# Varying a nanobody against a Shewanella cation transporter

A glutamate juts from a helix of the target, a cation transporter from Shewanella, and the second binding loop (CDR2) of a nanobody meets it with hydrogen bonds. Farther along the helix, a histidine and a tryptophan extend the site. All structures and outcomes here are predictions from a structural model, plausible but untested by experiment.

Target sequence: MNKLEKLRELTEHILVAHHVPGRIRFKLKSHLPDNLNLKGFKHTQQLLRFMESIPGVKSIRPNMLARSCVVEYDTKVLSASLWESLLKAEDKPNVIALLDEVEQHFQWFKMQNT

Starting nanobody: DVQLVESGGGLVQPGGSLRLSCAASGFTFSTYAMGWFRQAPGKEREFIGAIAAITGVTYYAVSEKGRFTISRDNSKNTLYLQMNSLRPEDTAVYYCAAIKSLNPPLEPSDVEYWGQGTLVTVSS

The two are predicted to dock like this:
Amino acid sequence: MNKLEKLRELTEHILVAHHVPGRIRFKLKSHLPDNLNLKGFKHTQQLLRFMESIPGVKSIRPNMLARSCVVEYDTKVLSASLWESLLKAEDKPNVIALLDEVEQHFQWFKMQNT
Amino acid sequence: DVQLVESGGGLVQPGGSLRLSCAASGFTFSTYAMGWFRQAPGKEREFIGAIAAITGVTYYAVSEKGRFTISRDNSKNTLYLQMNSLRPEDTAVYYCAAIKSLNPPLEPSDVEYWGQGTLVTVSS
């Protein structure tokens, strides 16, 4: 399954509750399927540390009771329109480049944290 | 059609600073990860650091701990390398690189387009 197909599967399980430039709130609609590969992280804290290490991500505030998460981001690095294209899993060069960069950043993150 | 043209090399004394520029043309600069490699006499090209296209995250070789800073200006299609606290062992030809794959570890085979290089000599 390619990166765009994985994104589409993930976005089927997420509701965007609120999005303004620089701030987005997600809620889980359902359980995530096992084929959405999060197994590269040992702990939830490691996943949060990884996500916050991406330039343009200012903060990530999960609420496990509400099954929601608020992400604050720098619009000059990650535009609101890029976020919207990502959430729609659009087959666009900038979406694909971002997915590649996140995967590549994960490889660097793993090397530095093991 | 693709060109990467480095500039700013020259002779500098130990402890000095130098800023290299790389002017890019013939491809969509803003979608490429970009980086710097160098080659000292008798050695293979070695990775210095890179900067991602979309997020602008930077990665550096361990040996360059805090002395070098990579930046880019997509409006000018230009990549920069700021080098501080230069040492004689930094003497090398410095190459601008457009990178195919930014997966670690970076090797010369991960580069799609090379510049012709600019010589940096650090000597008394």

Residues are numbered sequentially along each chain, not by an antibody scheme. At the start, the backbone of binder Ala53, Ile54 and Thr55 hydrogen-bonds to that glutamate, target Glu101. Binder Tyr59 lies against target His105 and Trp108, while Leu102 and Pro104 in the binder's CDR3 cover the target helix from Gln104 to Met111. Each step makes one mutation in the current lead, the best design so far, and is compared with it.

## Step 1: Phenylalanine in place of Tyr59

With phenylalanine in place of Tyr59 in CDR2, the nanobody scores far below the starting design. The tyrosine hydrogen-bonds to target His105 and rests against both His105 and Trp108. Phenylalanine lacks only the hydroxyl, yet the variant cannot be placed reliably on the target, which suggests that the hydroxyl helps anchor the binder. Tyr59 stays.

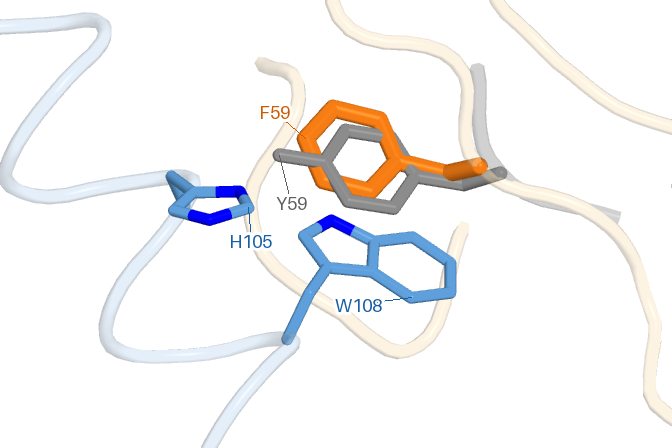
Phenylalanine (orange) in place of binder Tyr59 (gray), with target His105 and Trp108 in blue. Each close-up shows one of several predicted models, with close polar atoms joined by dashes; the text counts only contacts that most of the models share.

## Step 2: Glutamine in place of Ala52

Glutamine in place of Ala52, also in CDR2, is predicted to boost binding. Alanine simply touches target Glu101. Glutamine keeps that contact, and its longer side chain carries an amide far enough to hydrogen-bond to target Gln104. The new bond probably outweighs the loss of packing between binder Leu102 and that same residue. The Gln52 variant becomes the current lead.

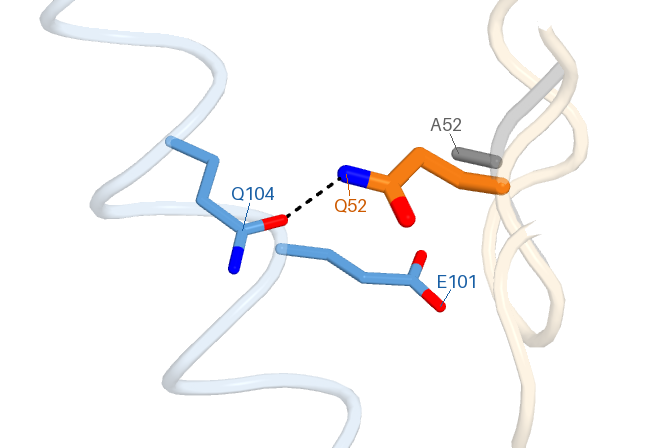
Glutamine in place of binder Ala52, beside target Glu101 and Gln104.

## Step 3: Valine in place of Pro104

The calculation strongly disfavors valine in place of Pro104 in CDR3. The proline ring nestles against target Gln107, Trp108 and Met111, whereas valine only grazes target Gln104. Binder Tyr59 lets go of target His105, and binder Leu102 loses its backbone bond to target Trp108. A new contact between binder Thr31 and target Pro93 suggests that the whole nanobody shifts. Proline is kept.

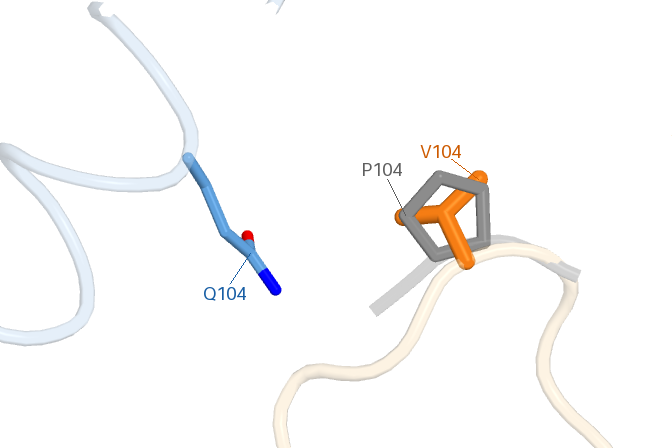
Valine in place of binder Pro104 near target Gln104, with the old binder laid onto the new pose.

## Step 4: Leucine in place of Ile54

Leucine in place of the binder's Ile54 ranks about level with the current lead. In CDR2, isoleucine sits against target Asn94, Ala97, Leu98 and Glu101. Leucine touches just Ala97 and Leu98 but preserves the backbone bond to Glu101, and binder framework residue Phe47 gains contact with target Trp108. Either hydrophobic isomer seems to serve, and the lead keeps isoleucine.

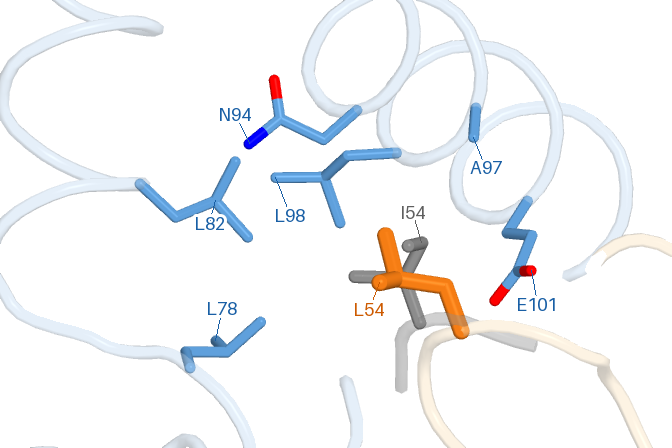
Leucine in place of binder Ile54, among target residues including Asn94, Ala97, Leu98 and Glu101.

## Step 5: Serine in place of Pro104

Serine in place of Pro104 ranks far lower than the current lead. Small and polar, it makes no lasting contact where proline covers target Gln107, Trp108 and Met111. Binder Tyr59 also comes away from target His105 and Trp108, although binder Thr31 and Leu102 gain some packing. Serine probably supplies neither the nonpolar surface nor the rigidity of proline, and it is dropped.

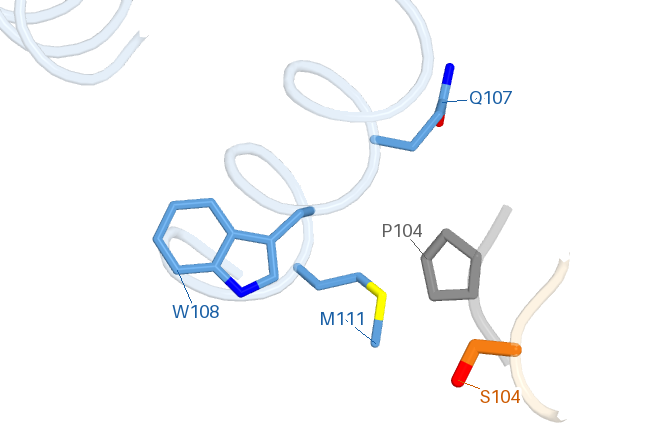
Serine in place of binder Pro104, with target Gln107, Trp108 and Met111.

## Step 6: Isoleucine in place of Leu106

With isoleucine in place of Leu106 in CDR3, the design scores above the current lead. Leucine has no consistent contact with the target, but isoleucine leans on target Trp108. Branching closer to the backbone may bring its carbons within reach of the indole ring. Binder Leu102 adds a backbone bond to target Gln104, and binder Thr31 meets target Pro93. Ile106 is carried forward with Gln52.

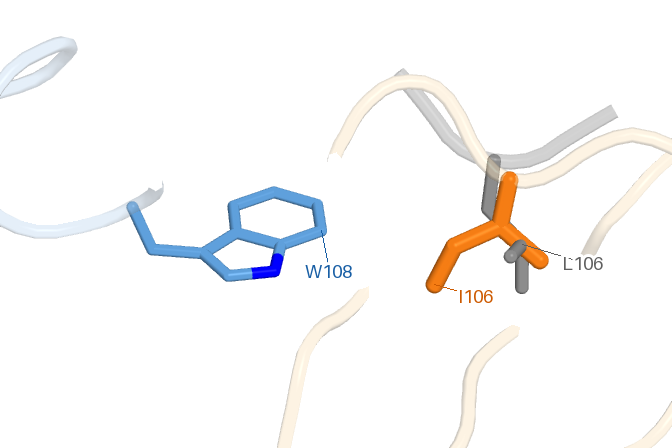
Isoleucine in place of binder Leu106, next to target Trp108.

## Step 7: Valine in place of Leu102

Valine in place of the binder's Leu102 leaves predicted binding essentially unchanged. This CDR3 leucine engages target Gln104 and Trp108 through backbone hydrogen bonds. Valine retains the bond to Trp108 and trades the other for packing against Gln104. A smaller aliphatic side chain appears tolerable, but with no gain, Leu102 remains.

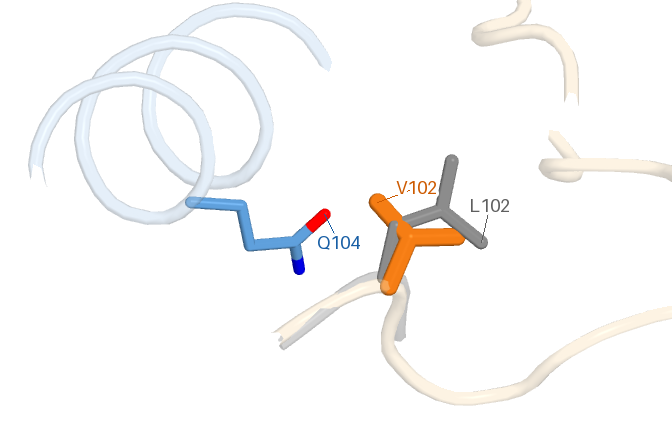
Valine in place of binder Leu102, with target Gln104.

## Step 8: Tryptophan in place of Leu102

Tryptophan in place of Leu102 is predicted to diminish binding. It presses against target Gln104 but makes neither of leucine's backbone bonds. Binder Tyr59 loses its bond to target His105 and its contact with Trp108, and binder Pro104 parts from target Gln107. The bulky ring may nudge the binder out of register with the helix. The lead is unchanged.

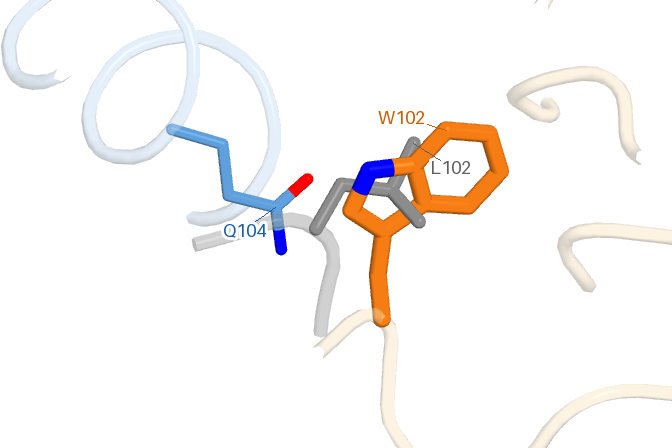
Tryptophan in place of binder Leu102, beside target Gln104.

## Step 9: Lysine in place of Thr55

Lysine in place of Thr55 in CDR2 scores far below the current lead. Threonine hydrogen-bonds to target Glu101 through both backbone and hydroxyl. A positive charge might seem a natural partner for glutamate, but the model finds no dependable arrangement for this complex. The long chain probably cannot mimic a hydroxyl held close to the backbone, and threonine stays.

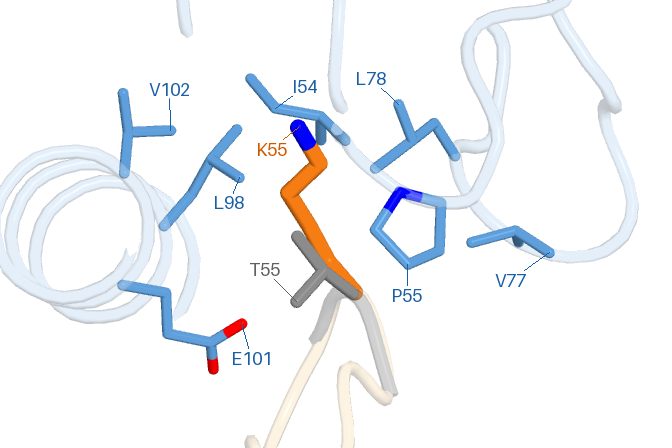
Lysine in place of binder Thr55, laid onto the earlier design's pose near target Pro55, Leu98 and Glu101.

## Step 10: Tyrosine in place of Pro104

Tyrosine in place of Pro104 is heavily disfavored by the calculation. Despite its size, it merely brushes target Gln104 and gives up proline's contacts with Gln107, Trp108 and Met111. Target Trp108 also loses its bond to binder Leu102 and its contact with binder Ile106, while binder Tyr59 no longer bonds to target His105. A larger ring seems no substitute for proline's shape, so Pro104 is retained.

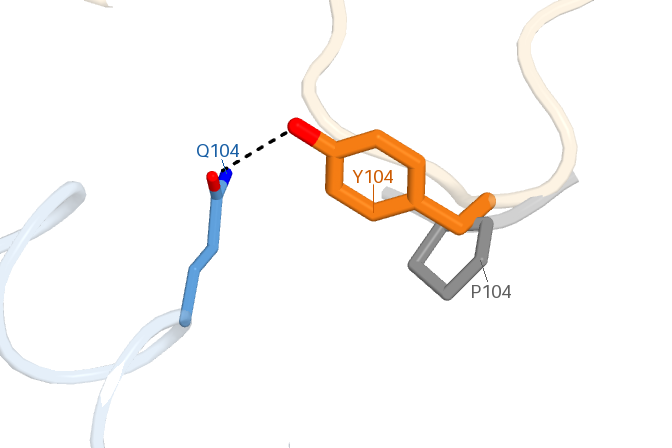
Tyrosine in place of binder Pro104 near target Gln104, with the old binder superimposed on the new pose.

## Step 11: Glutamine in place of Leu102

With glutamine in place of Leu102, the design ranks far lower. Glutamine keeps the backbone bond to target Gln104 and adds packing there, but the bond to target Trp108 disappears. A polar side chain may support this loop's shape less well than an aliphatic one, though so local a change only partly explains the drop. The mutation is set aside.

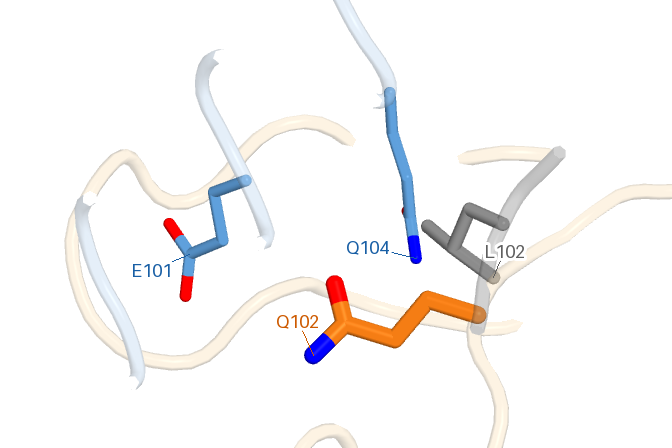
Glutamine in place of binder Leu102, with target Glu101 and Gln104.

## Step 12: Phenylalanine in place of Tyr59

Phenylalanine in place of Tyr59, now alongside Gln52 and Ile106, is predicted to diminish binding sharply. This time the contacts can be read: the ring still lies on target Trp108, but it neither bonds to nor packs against target His105. Together with step 1, this points to the hydroxyl as the link to the histidine. The lead keeps tyrosine.

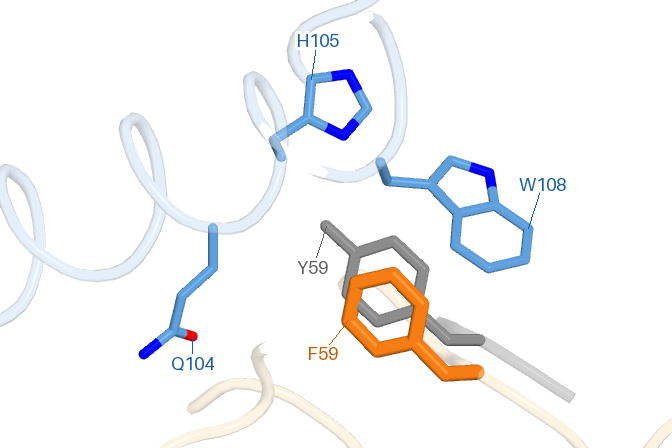
Phenylalanine in place of binder Tyr59, with target Gln104, His105 and Trp108.

## Step 13: Arginine in place of Leu102

Arginine in place of Leu102 scores far below the current lead. The backbone bonds to target Gln104 and Trp108 give way to a glancing touch on Gln104. As with tryptophan, binder Tyr59 and Pro104 lose part of their hold on the helix while binder Thr31 reaches target Asn94. The long, charged side chain appears to unsettle the pose and is not adopted.

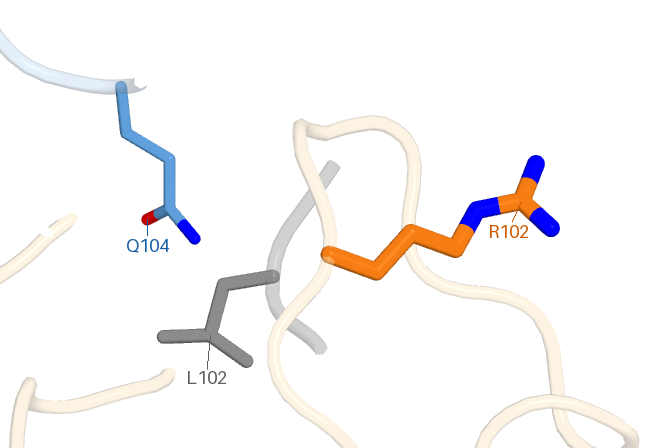
Arginine in place of binder Leu102 near target Gln104, with the old binder laid onto the new pose.

## Step 14: Valine in place of Thr55

The calculation strongly disfavors valine in place of Thr55. Valine has nearly threonine's shape, with a methyl instead of the hydroxyl. It touches target Pro55 and keeps the backbone bond to target Glu101, but cannot make the side-chain bond. Binder Gln52 gains a bond to the Glu101 backbone, while binder Tyr59, Leu102 and Pro104 all shed contacts. The missing hydroxyl is the likely cause, and Thr55 remains.

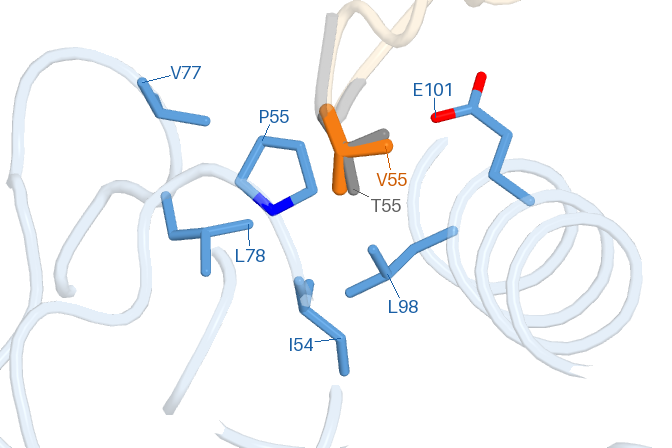
Valine in place of binder Thr55, among target residues including Pro55, Leu98 and Glu101.

## Step 15: Alanine in place of Val57

Alanine in place of Val57 in CDR2 ranks higher than the current lead. Both side chains rest on target Pro55, and the only other change is that binder Thr31 leaves target Pro93, so the contacts do not explain the gain. A lone methyl may simply fit more easily against this target loop. Ala57 joins Gln52 and Ile106 in the lead.

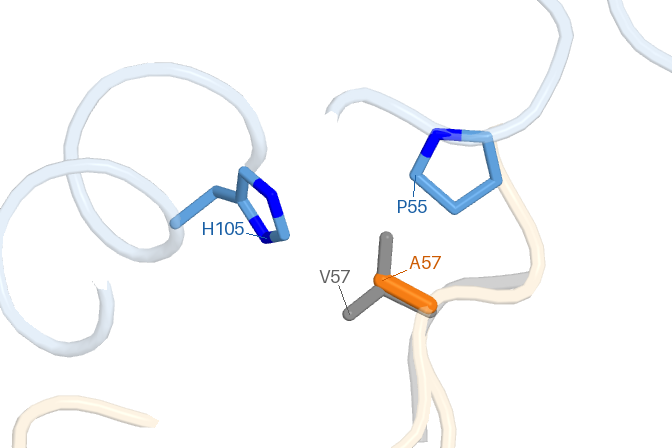
Alanine in place of binder Val57, with target Pro55 and His105.

## Step 16: Phenylalanine in place of Leu102

Phenylalanine in place of Leu102 is predicted to diminish binding greatly. The ring packs against target Gln104 and Trp108, and the backbone bond to Trp108 survives, but the one to Gln104 is lost. Valine gives up that same bond without penalty, so contacts alone do not account for the result. A rigid aromatic ring may fit poorly here. Leucine stays.

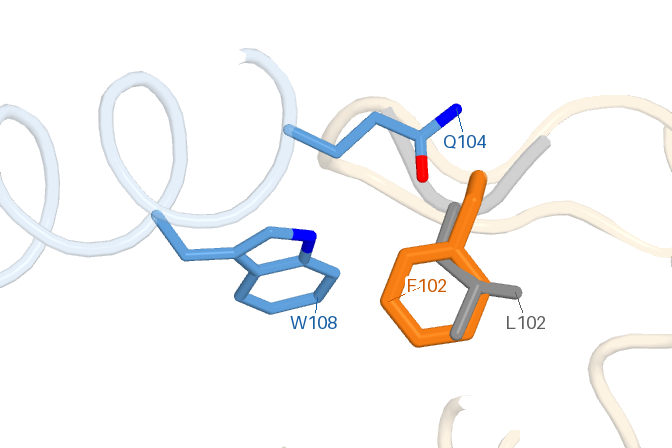
Phenylalanine in place of binder Leu102, beside target Gln104 and Trp108.

## Step 17: Arginine in place of Gln52

With arginine in place of Gln52, the nanobody scores far below the current lead. Like glutamine, arginine touches target Glu101 and hydrogen-bonds to target Gln104, and it even adds packing on Gln104. The contacts offer no clear reason for the fall. Perhaps the larger, charged group is costly to bury without a salt bridge to the glutamate. Gln52 is kept.

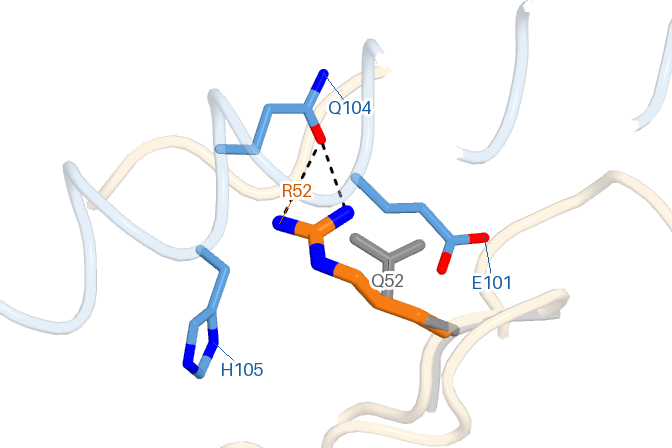
Arginine in place of binder Gln52, with target Glu101, Gln104 and His105.

## Step 18: Tyrosine in place of Thr55

Tyrosine in place of Thr55 ranks far lower than the current lead. It spreads over the target's Ile54, Pro55, Leu98, Glu101 and His105, and its backbone still bonds to Glu101. Its hydroxyl, however, finds the glutamate's backbone instead of its side chain, and binder Leu102 loses its bond to target Gln104. Broader packing apparently cannot replace threonine's well-placed hydroxyl, and the lead stands.

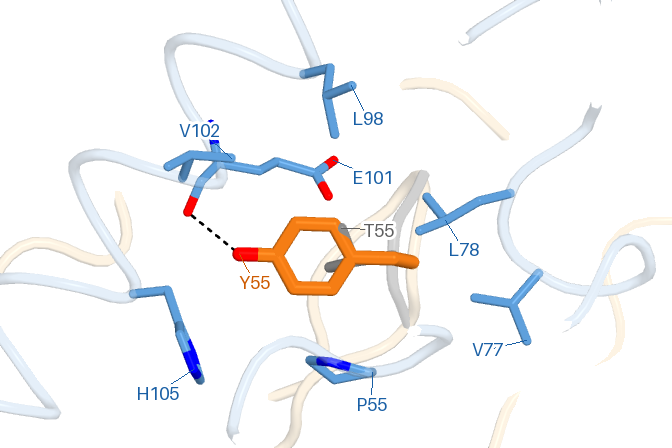
Tyrosine in place of binder Thr55, among target residues including Pro55, Leu98, Glu101 and His105.

## The design with Gln52, Ala57 and Ile106

The best design of the series has glutamine in place of Ala52, alanine in place of Val57 and isoleucine in place of Leu106. It scores far above the starting nanobody, and its interface is predicted with confidence.

Final sequence: DVQLVESGGGLVQPGGSLRLSCAASGFTFSTYAMGWFRQAPGKEREFIGAIQAITGATYYAVSEKGRFTISRDNSKNTLYLQMNSLRPEDTAVYYCAAIKSLNPPIEPSDVEYWGQGTLVTVSS

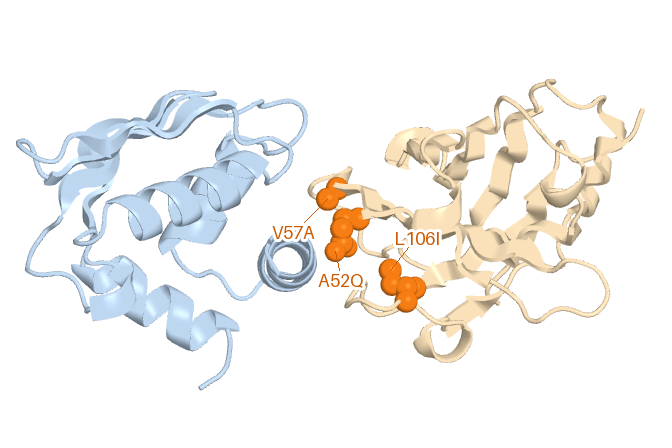
The whole final complex, with the target pale blue, the binder pale orange and the side chains that differ from the start as orange spheres.

## What this target wants from a binder

The predictions favor a CDR2 that holds target Glu101 with the backbone of binder residues 53 to 55 and the hydroxyl of Thr55. Around that anchor, they favor glutamine at binder position 52 to reach target Gln104, isoleucine or leucine at 54, a small alanine at 57 against target Pro55, and tyrosine at 59 to bond to target His105.

In CDR3, they favor compact, nonpolar residues around target Trp108: proline at binder position 104, isoleucine at 106, and leucine or valine at 102, where the backbone does the hydrogen bonding.

The calculation disfavors removing the hydroxyl at binder position 55 or 59, putting a long or bulky residue at 55, and exchanging Pro104 for valine, serine or tyrosine. It also disfavors arginine at 52 and the aromatic, polar and charged side chains tried at 102. On this site, predicted binding depends more on well-placed hydrogen bonds and a close fit than on added bulk or charge.